Scientist: The target is the transcriptional regulator MraZ, from unclassified Dehalococcoidia: MAFRGTYEHTLDDRGRVAIPARYRHLFSEGIILVQGEDGCVEMYNPHDFEVSSEAYTAEPVATRHGRHLRRTRFAPAFDAELDRQGRVVVPPFLRQWGDLNGGVIICGREDCLEIWNPQCWAQEMGQMGQAKPEEGT

The starting nanobody, numbered sequentially along its chain, is: QVQLQESGGGLVQAGGSLRLSCAASGSTSGITLMGWYRQAPGKQRELVAVIYYGGTRYADSVKGRFTISRDNAKNTVYLQMDSLRPEDTAVYYCNAVDFSRNALFYWGQGTQVTVSS

Here is the predicted structure of the unmutated complex.
Amino acid sequence: MAFRGTYEHTLDDRGRVAIPARYRHLFSEGIILVQGEDGCVEMYNPHDFEVSSEAYTAEPVATRHGRHLRRTRFAPAFDAELDRQGRVVVPPFLRQWGDLNGGVIICGREDCLEIWNPQCWAQEMGQMGQAKPEEGT
Amino acid sequence: QVQLQESGGGLVQAGGSLRLSCAASGSTSGITLMGWYRQAPGKQRELVAVIYYGGTRYADSVKGRFTISRDNAKNTVYLQMDSLRPEDTAVYYCNAVDFSRNALFYWGQGTQVTVSS
Repeated sequence: MAFRGTYEHTLDDRGRVAIPARYRHLFSEGIILVQGEDGCVEMYNPHDFEVSSEAYTAEPVATRHGRHLRRTRFAPAFDAELDRQGRVVVPPFLRQWGDLNGGVIICGREDCLEIWNPQCWAQEMGQMGQAKPEEGT
Repeated sequence: QVQLQESGGGLVQAGGSLRLSCAASGSTSGITLMGWYRQAPGKQRELVAVIYYGGTRYADSVKGRFTISRDNAKNTVYLQMDSLRPEDTAVYYCNAVDFSRNALFYWGQGTQVTVSS
């Protein structure tokens, strides 16, 4: 099932955020939270994380480039679980990376959910020309 | 649907102030995030400020000079622009996002702000 849609949620002062209810069952075996290259936090189930990480492990570990790729992917990755209310704790490292506090935007990127601060999300979406300004009279 | 109407743009001397307004009308119940963008000639459109439930954020270039606010009773968002500089010259666009419609973006027509030196 591909992750889709864009949702407005809140990160509480303990770093918890509710996940859209329709996707919670896809995390029953755990959650991997990882640093996203665009300044968001990415949220995977374990299987999708393994698949998405194949490119980072293609180079031999014996090479400097192979070790660098692995560090960029796996060092900023954290295990997590949903609580009974369908919330996940985003660890402090990732909250600092994403500048996450209070209001957040969650959006689907087919292979994961992304967690954005609203300014970064609005800048990204406005720059990409998602919709042109309506023409006036 | 949702219609956005900007007002308050114009010509102002550097160091001056302007207040932009954006009134939202139509099916506005799902609108929880609103903001202002601007686009100068030959440049990409950029976010200026955003307001959402209980929070505001600003582009670094306008922090301390611009203030976004919202009147929920009037479905109107404002941008108070103080200490204006020639580089603030742009067309300013009001924006609203409806999360009940999968983050559907609505845009106003834009209002010209010109800051003369």

Colleague: All structures and binding outcomes here are computed, and none has been measured.

Scientist: Would F99L hurt the binder's grip on the target?

Colleague: Yes, it is predicted to weaken binding. The binder's F99, in CDR3, lies against the target's T6, Y7, E8, I105 and W121. Leucine keeps the hydrophobic character but has a smaller surface, which may cover this patch less well in the starting design. The variant has no reliable pose to confirm that.

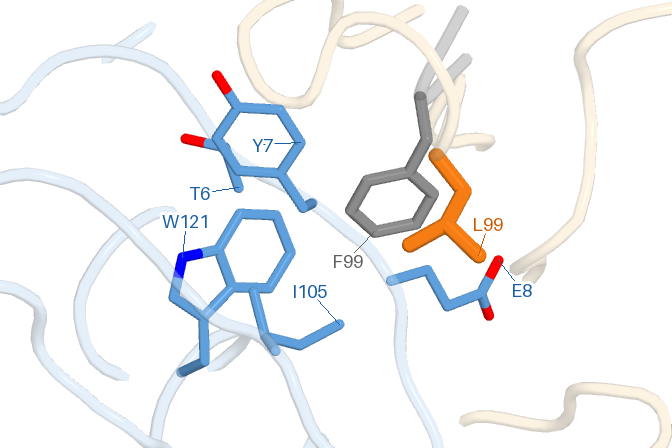
The binder's F99L beside the target's T6, Y7, E8, I105 and W121, with the old side chain gray, the new one orange and target residues blue. Throughout, dashed lines are the polar contacts of just the one model drawn; the discussion ignores those that don't recur across predictions.

Scientist: Does F105L give the target a stronger partner than the starting design?

Colleague: No, a weaker one is predicted, with no dependable placement. The binder's F105, also in CDR3, rests on the target's W121, M125 and Q130. Tryptophan and methionine both pack well against aromatic rings, so I infer that leucine is an incomplete stand-in.

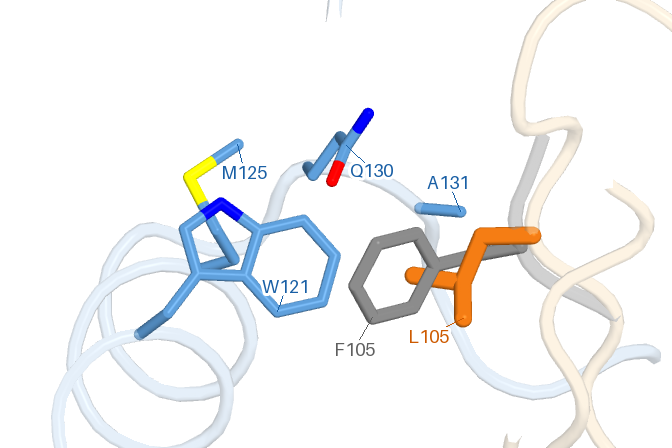
The binder's F105L, overlaid on the earlier pose, with the target's W121, M125, Q130 and A131.

Scientist: Is Y52M/V97Y/F99Q a gain or a loss for binding?

Colleague: A predicted loss. The binder's Y52, in CDR2, touches the target's G103 and P118, while the binder's V97 and F99 both meet the target's W121. The candidate removes two rings, adds bulk at 97 and puts a polar amide on a partly hydrophobic patch. Its pose is uncertain, and no single substitution can be blamed. The starting design stays.

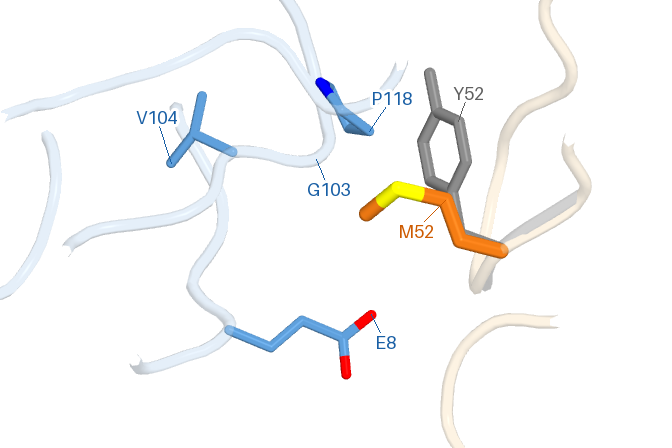
The binder's Y52M, overlaid on the earlier pose, with the target's E8, G103, V104 and P118.

Scientist: Would R57L loosen the binder's hold?

Colleague: No, the prediction is a tighter hold. In CDR2, the binder's R57 forms a salt bridge and a backbone hydrogen bond with the target's D99, and leans on its N117 and Q119. Leucine keeps only the Q119 contact. Elsewhere, the binder's L33 gains the target's P118 and A122, and the binder's T32 packs against the target's E8, though the binder's L47 and Y58 give up contacts on the target's helix.

Exposed salt bridges often contribute little, because both charges are already comfortable in water. Perhaps releasing this one lets the binder settle better. R57L is carried forward as the running best.

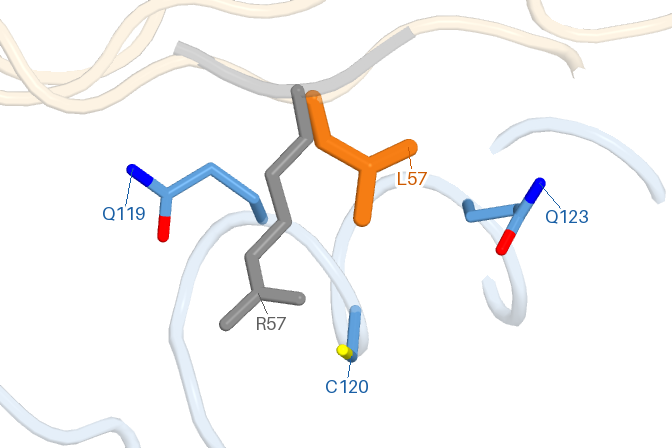
The binder's R57L in the new pose, with the target's Q119, C120 and Q123.

Scientist: Does adding L33F/G55W/F99L make a stronger partner?

Colleague: No, a much weaker one in the model, without a credible pose. The binder's L33, in CDR1, sits on the target's P118 and A122, and the backbone of the binder's G55, in CDR2, hydrogen-bonds to the target's Q119. Large rings at both places could crowd that helix, while the binder's position 99 loses its ring by the target's W121. These effects cannot be separated.

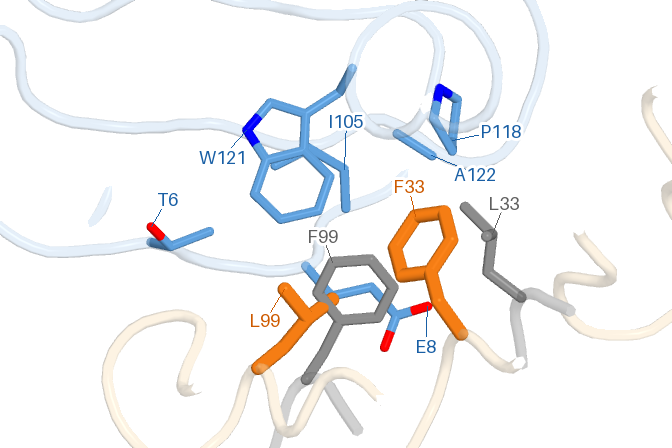
The binder's F99L and L33F with the target's T6, E8, I105, P118, W121 and A122.

Scientist: And L33I/G55N/F99L, a gain or a loss?

Colleague: A predicted gain, and all three substitutions enter the running best. The binder's I33 keeps the target's A122 and trades P118 for W121. The binder's N55 only grazes the target's Q119, without glycine's hydrogen bond. The binder's L99 retains the target's E8, I105 and W121 but leaves T6.

The binder's T32 also lets go of the target's E8. In return, the binder's L47 gains packing and a backbone hydrogen bond with the target's Q127, and the binder's L57 reaches the target's Q123. That suggests a small reseating along the helix. No substitution earns the credit alone, but F99L, unfavorable by itself in the starting design, evidently depends on its surroundings.

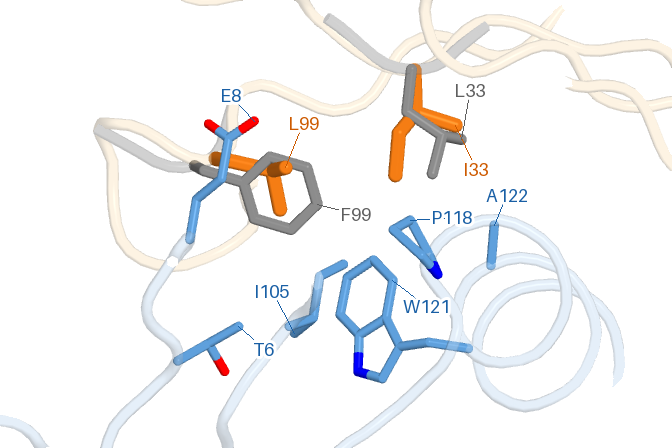
The binder's F99L and L33I with the target's T6, E8, I105, P118, W121 and A122.

Scientist: Would F105G hurt binding?

Colleague: Yes, it is expected to weaken it greatly, and the model cannot place the binder with confidence. Glycine removes the whole side chain that covers the target's W121, M125 and Q130. That probably leaves hydrophobic surface bare and may make CDR3 more flexible too.

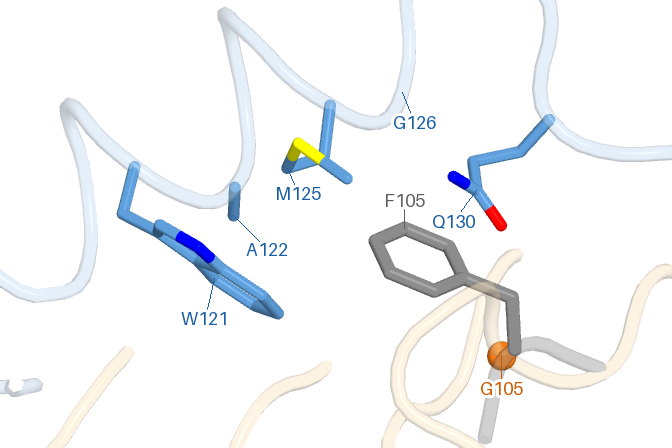
The binder's F105G, overlaid on the earlier pose, with the target's W121, A122, M125, G126 and Q130.

Scientist: Does F105Q offer a stronger partner than the running best?

Colleague: No, a far weaker one is predicted, again with an unresolved pose. Glutamine has some reach, but it offers a polar amide to the target's W121 and M125. Taken with leucine and glycine, this suggests that the binder's position 105 needs a broad, nonpolar face.

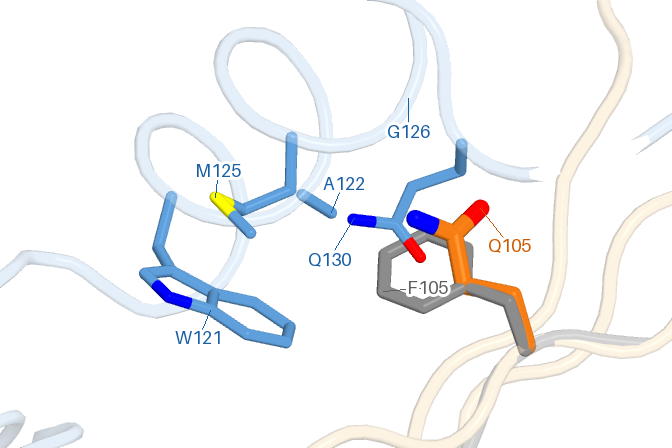
The binder's F105Q, overlaid on the earlier pose, with the target's W121, A122, M125, G126 and Q130.

Scientist: Is A103P a gain or a loss?

Colleague: A large predicted loss. The binder's A103 tucks its methyl group against the target's T6 and W121. Proline adds bulk, restricts the backbone and removes an amide hydrogen, any of which could disturb this part of CDR3. No trustworthy pose emerges to say which.

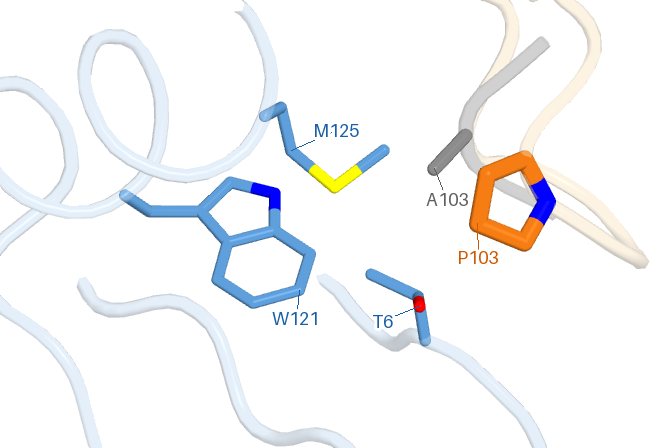
The binder's A103P with the target's T6, W121 and M125.

Scientist: Would I33F/V50Q/L99W weaken the grip?

Colleague: Yes, severely, according to the prediction. The binder's I33 and L99 both contact the target's W121, and the binder's V50, in CDR2, meets the target's Q119. Two bigger rings may overfill the space around the tryptophan, while glutamine replaces a compact hydrophobic contact. Both candidates with phenylalanine at 33 fare badly and lack a firm pose, but neither isolates it.

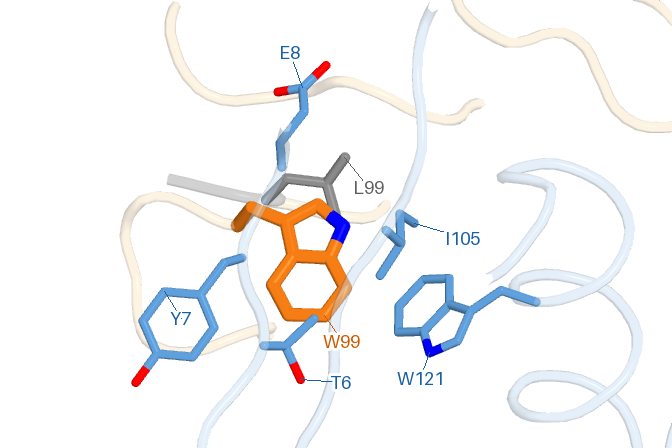
The binder's L99W, overlaid on the earlier pose, with the target's T6, Y7, E8, I105 and W121.

Scientist: Does L99I make a stronger partner?

Colleague: No, the model gives a weaker one. The binder's I99 keeps leucine's contacts with the target's E8, I105 and W121 and adds T6 and Y7, while the binder's T32 returns to the target's E8. However, the binder's N102 loses its hydrogen bond to the backbone of the target's T6, and the binder's L47 stops packing on the target's Q127. Isoleucine branches closer to the backbone and may nudge the loop, so touching more residues need not mean a better fit.

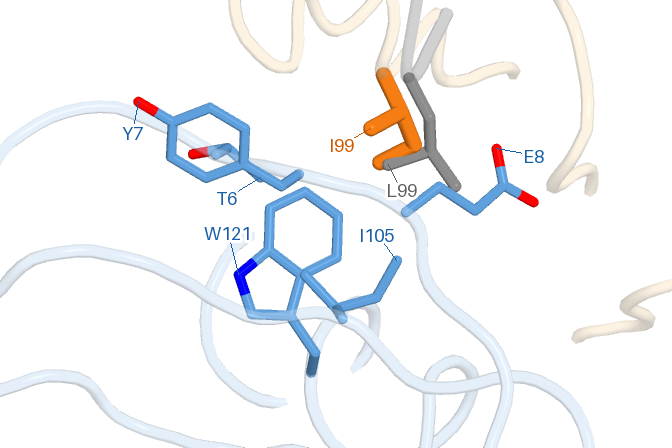
The binder's L99I with the target's T6, Y7, E8, I105 and W121.

Scientist: Which way does N102L go, gain or loss?

Colleague: It comes out as a heavy predicted loss, with no convincing pose. The binder's N102, in CDR3, hydrogen-bonds to the backbone of the target's T6, on a strand. Leucine is similar in size, but its side chain cannot form such a bond. As with L99I, I suspect that this polar anchor matters.

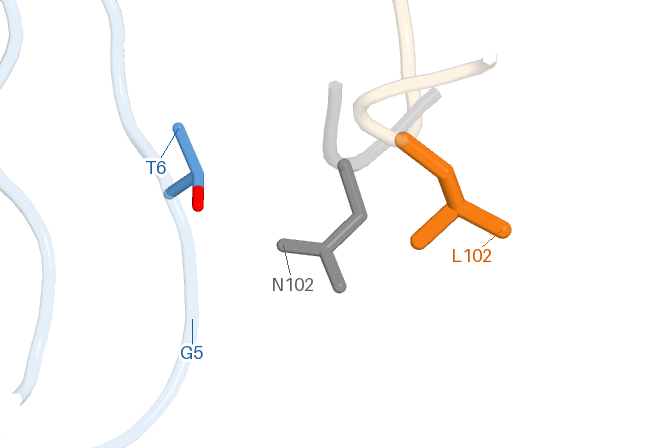
The binder's N102L, overlaid on the earlier pose, with the target's G5 and T6.

Scientist: Would Y53R/L57V/L99I hurt the binder's hold?

Colleague: Yes, predicted binding falls sharply. The binder's Y53, in CDR2, hardly reaches the target's E8, whereas arginine forms a salt bridge with it. The binder's shorter V57 keeps the target's Q119 but loses Q123, and the binder's I99 again spreads onto the target's T6 and Y7. The backbone of the binder's L47 loses its hydrogen bond to the target's Q127. L99I is already unfavorable alone, but this candidate cannot show what the other two contribute.

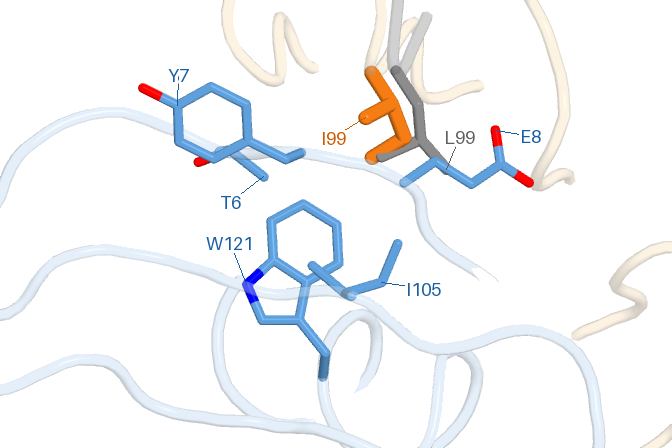
The binder's L99I with the target's T6, Y7, E8, I105 and W121.

Scientist: Does Y53R alone give a stronger partner than the running best?

Colleague: Yes, a stronger one is predicted, so it is carried forward. Arginine's long, positively charged side chain turns a marginal contact with the target's E8 into a salt bridge, with no other contacts changing. That pairing likely explains the gain. It also points to L57V, L99I or their combination as the trouble in the previous candidate.

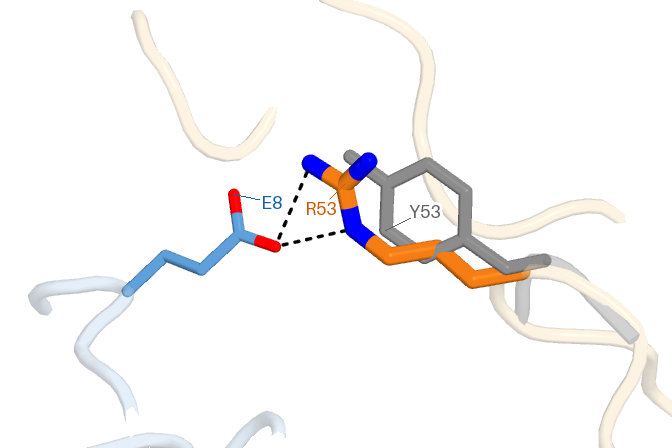
The binder's Y53R with the target's E8.

Scientist: Is L57F a gain or a loss?

Colleague: A large loss, as modelled. The binder's F57 touches the target's Q119 and Q123 just as leucine does, but contacts disappear elsewhere. The binder's I33 leaves the target's A122, the binder's Y52 leaves the target's Q119, and the binder's L47 loses its backbone hydrogen bond to the target's Q127. The rigid ring may prop the binder away from the helix. Leucine stays.

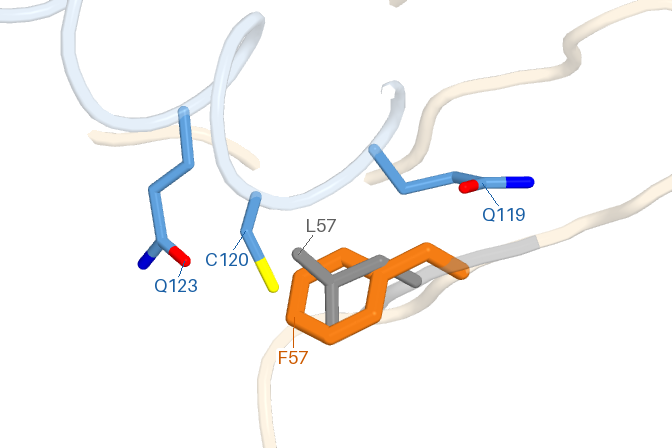
The binder's L57F with the target's Q119, C120 and Q123.

Scientist: Which design is best overall?

Colleague: The one carrying L33I/Y53R/G55N/R57L/F99L. It is predicted to bind far better than the start, with moderate confidence in the interface. Its sequence is: QVQLQESGGGLVQAGGSLRLSCAASGSTSGITIMGWYRQAPGKQRELVAVIYRGNTLYADSVKGRFTISRDNAKNTVYLQMDSLRPEDTAVYYCNAVDLSRNALFYWGQGTQVTVSS

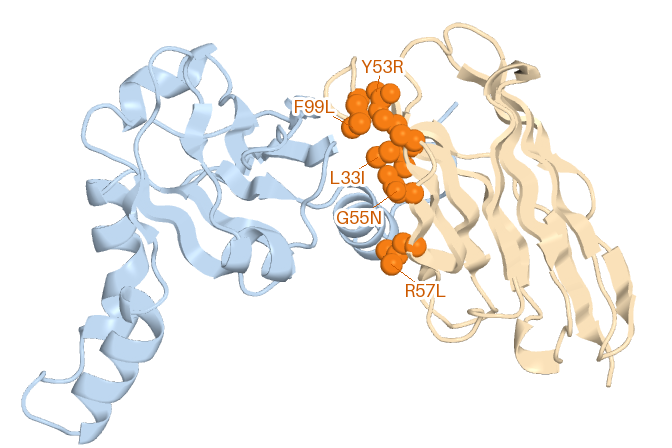
The whole final complex, with the target pale blue, the binder pale orange and the side chains that differ from the start as orange spheres.

Scientist: What does this target want from a binder?

Colleague: The predictions favor a close hydrophobic fit around the target's W121, supplied by the binder's I33, V97, L99, A103 and F105. Phenylalanine is preferred at 105, where it also covers the target's M125, and alanine over proline at 103. At 99, leucine suits the later design better than isoleucine, although phenylalanine is preferred to leucine in the starting one.

On the target's strand, they favor two polar anchors: the binder's N102 for the backbone of T6, and the binder's R53 for the charge of E8. Along the target's helix, they favor the binder's leucine at 57, against Q119 and Q123. The binder's Y52 and framework residues Y37, R45, L47 and W107 complete much of the modelled interface, though none is varied alone.

The changes to avoid are shrinking the binder's 105 or making it polar, removing the amide at 102, and placing proline at 103 or arginine or phenylalanine at 57. Bulky rings at 33 and 55 are suspect only from combined substitutions. Throughout, the predictions favor side chains that preserve their neighbors' contacts, especially the hydrogen bond from the binder's L47 backbone to the target's Q127.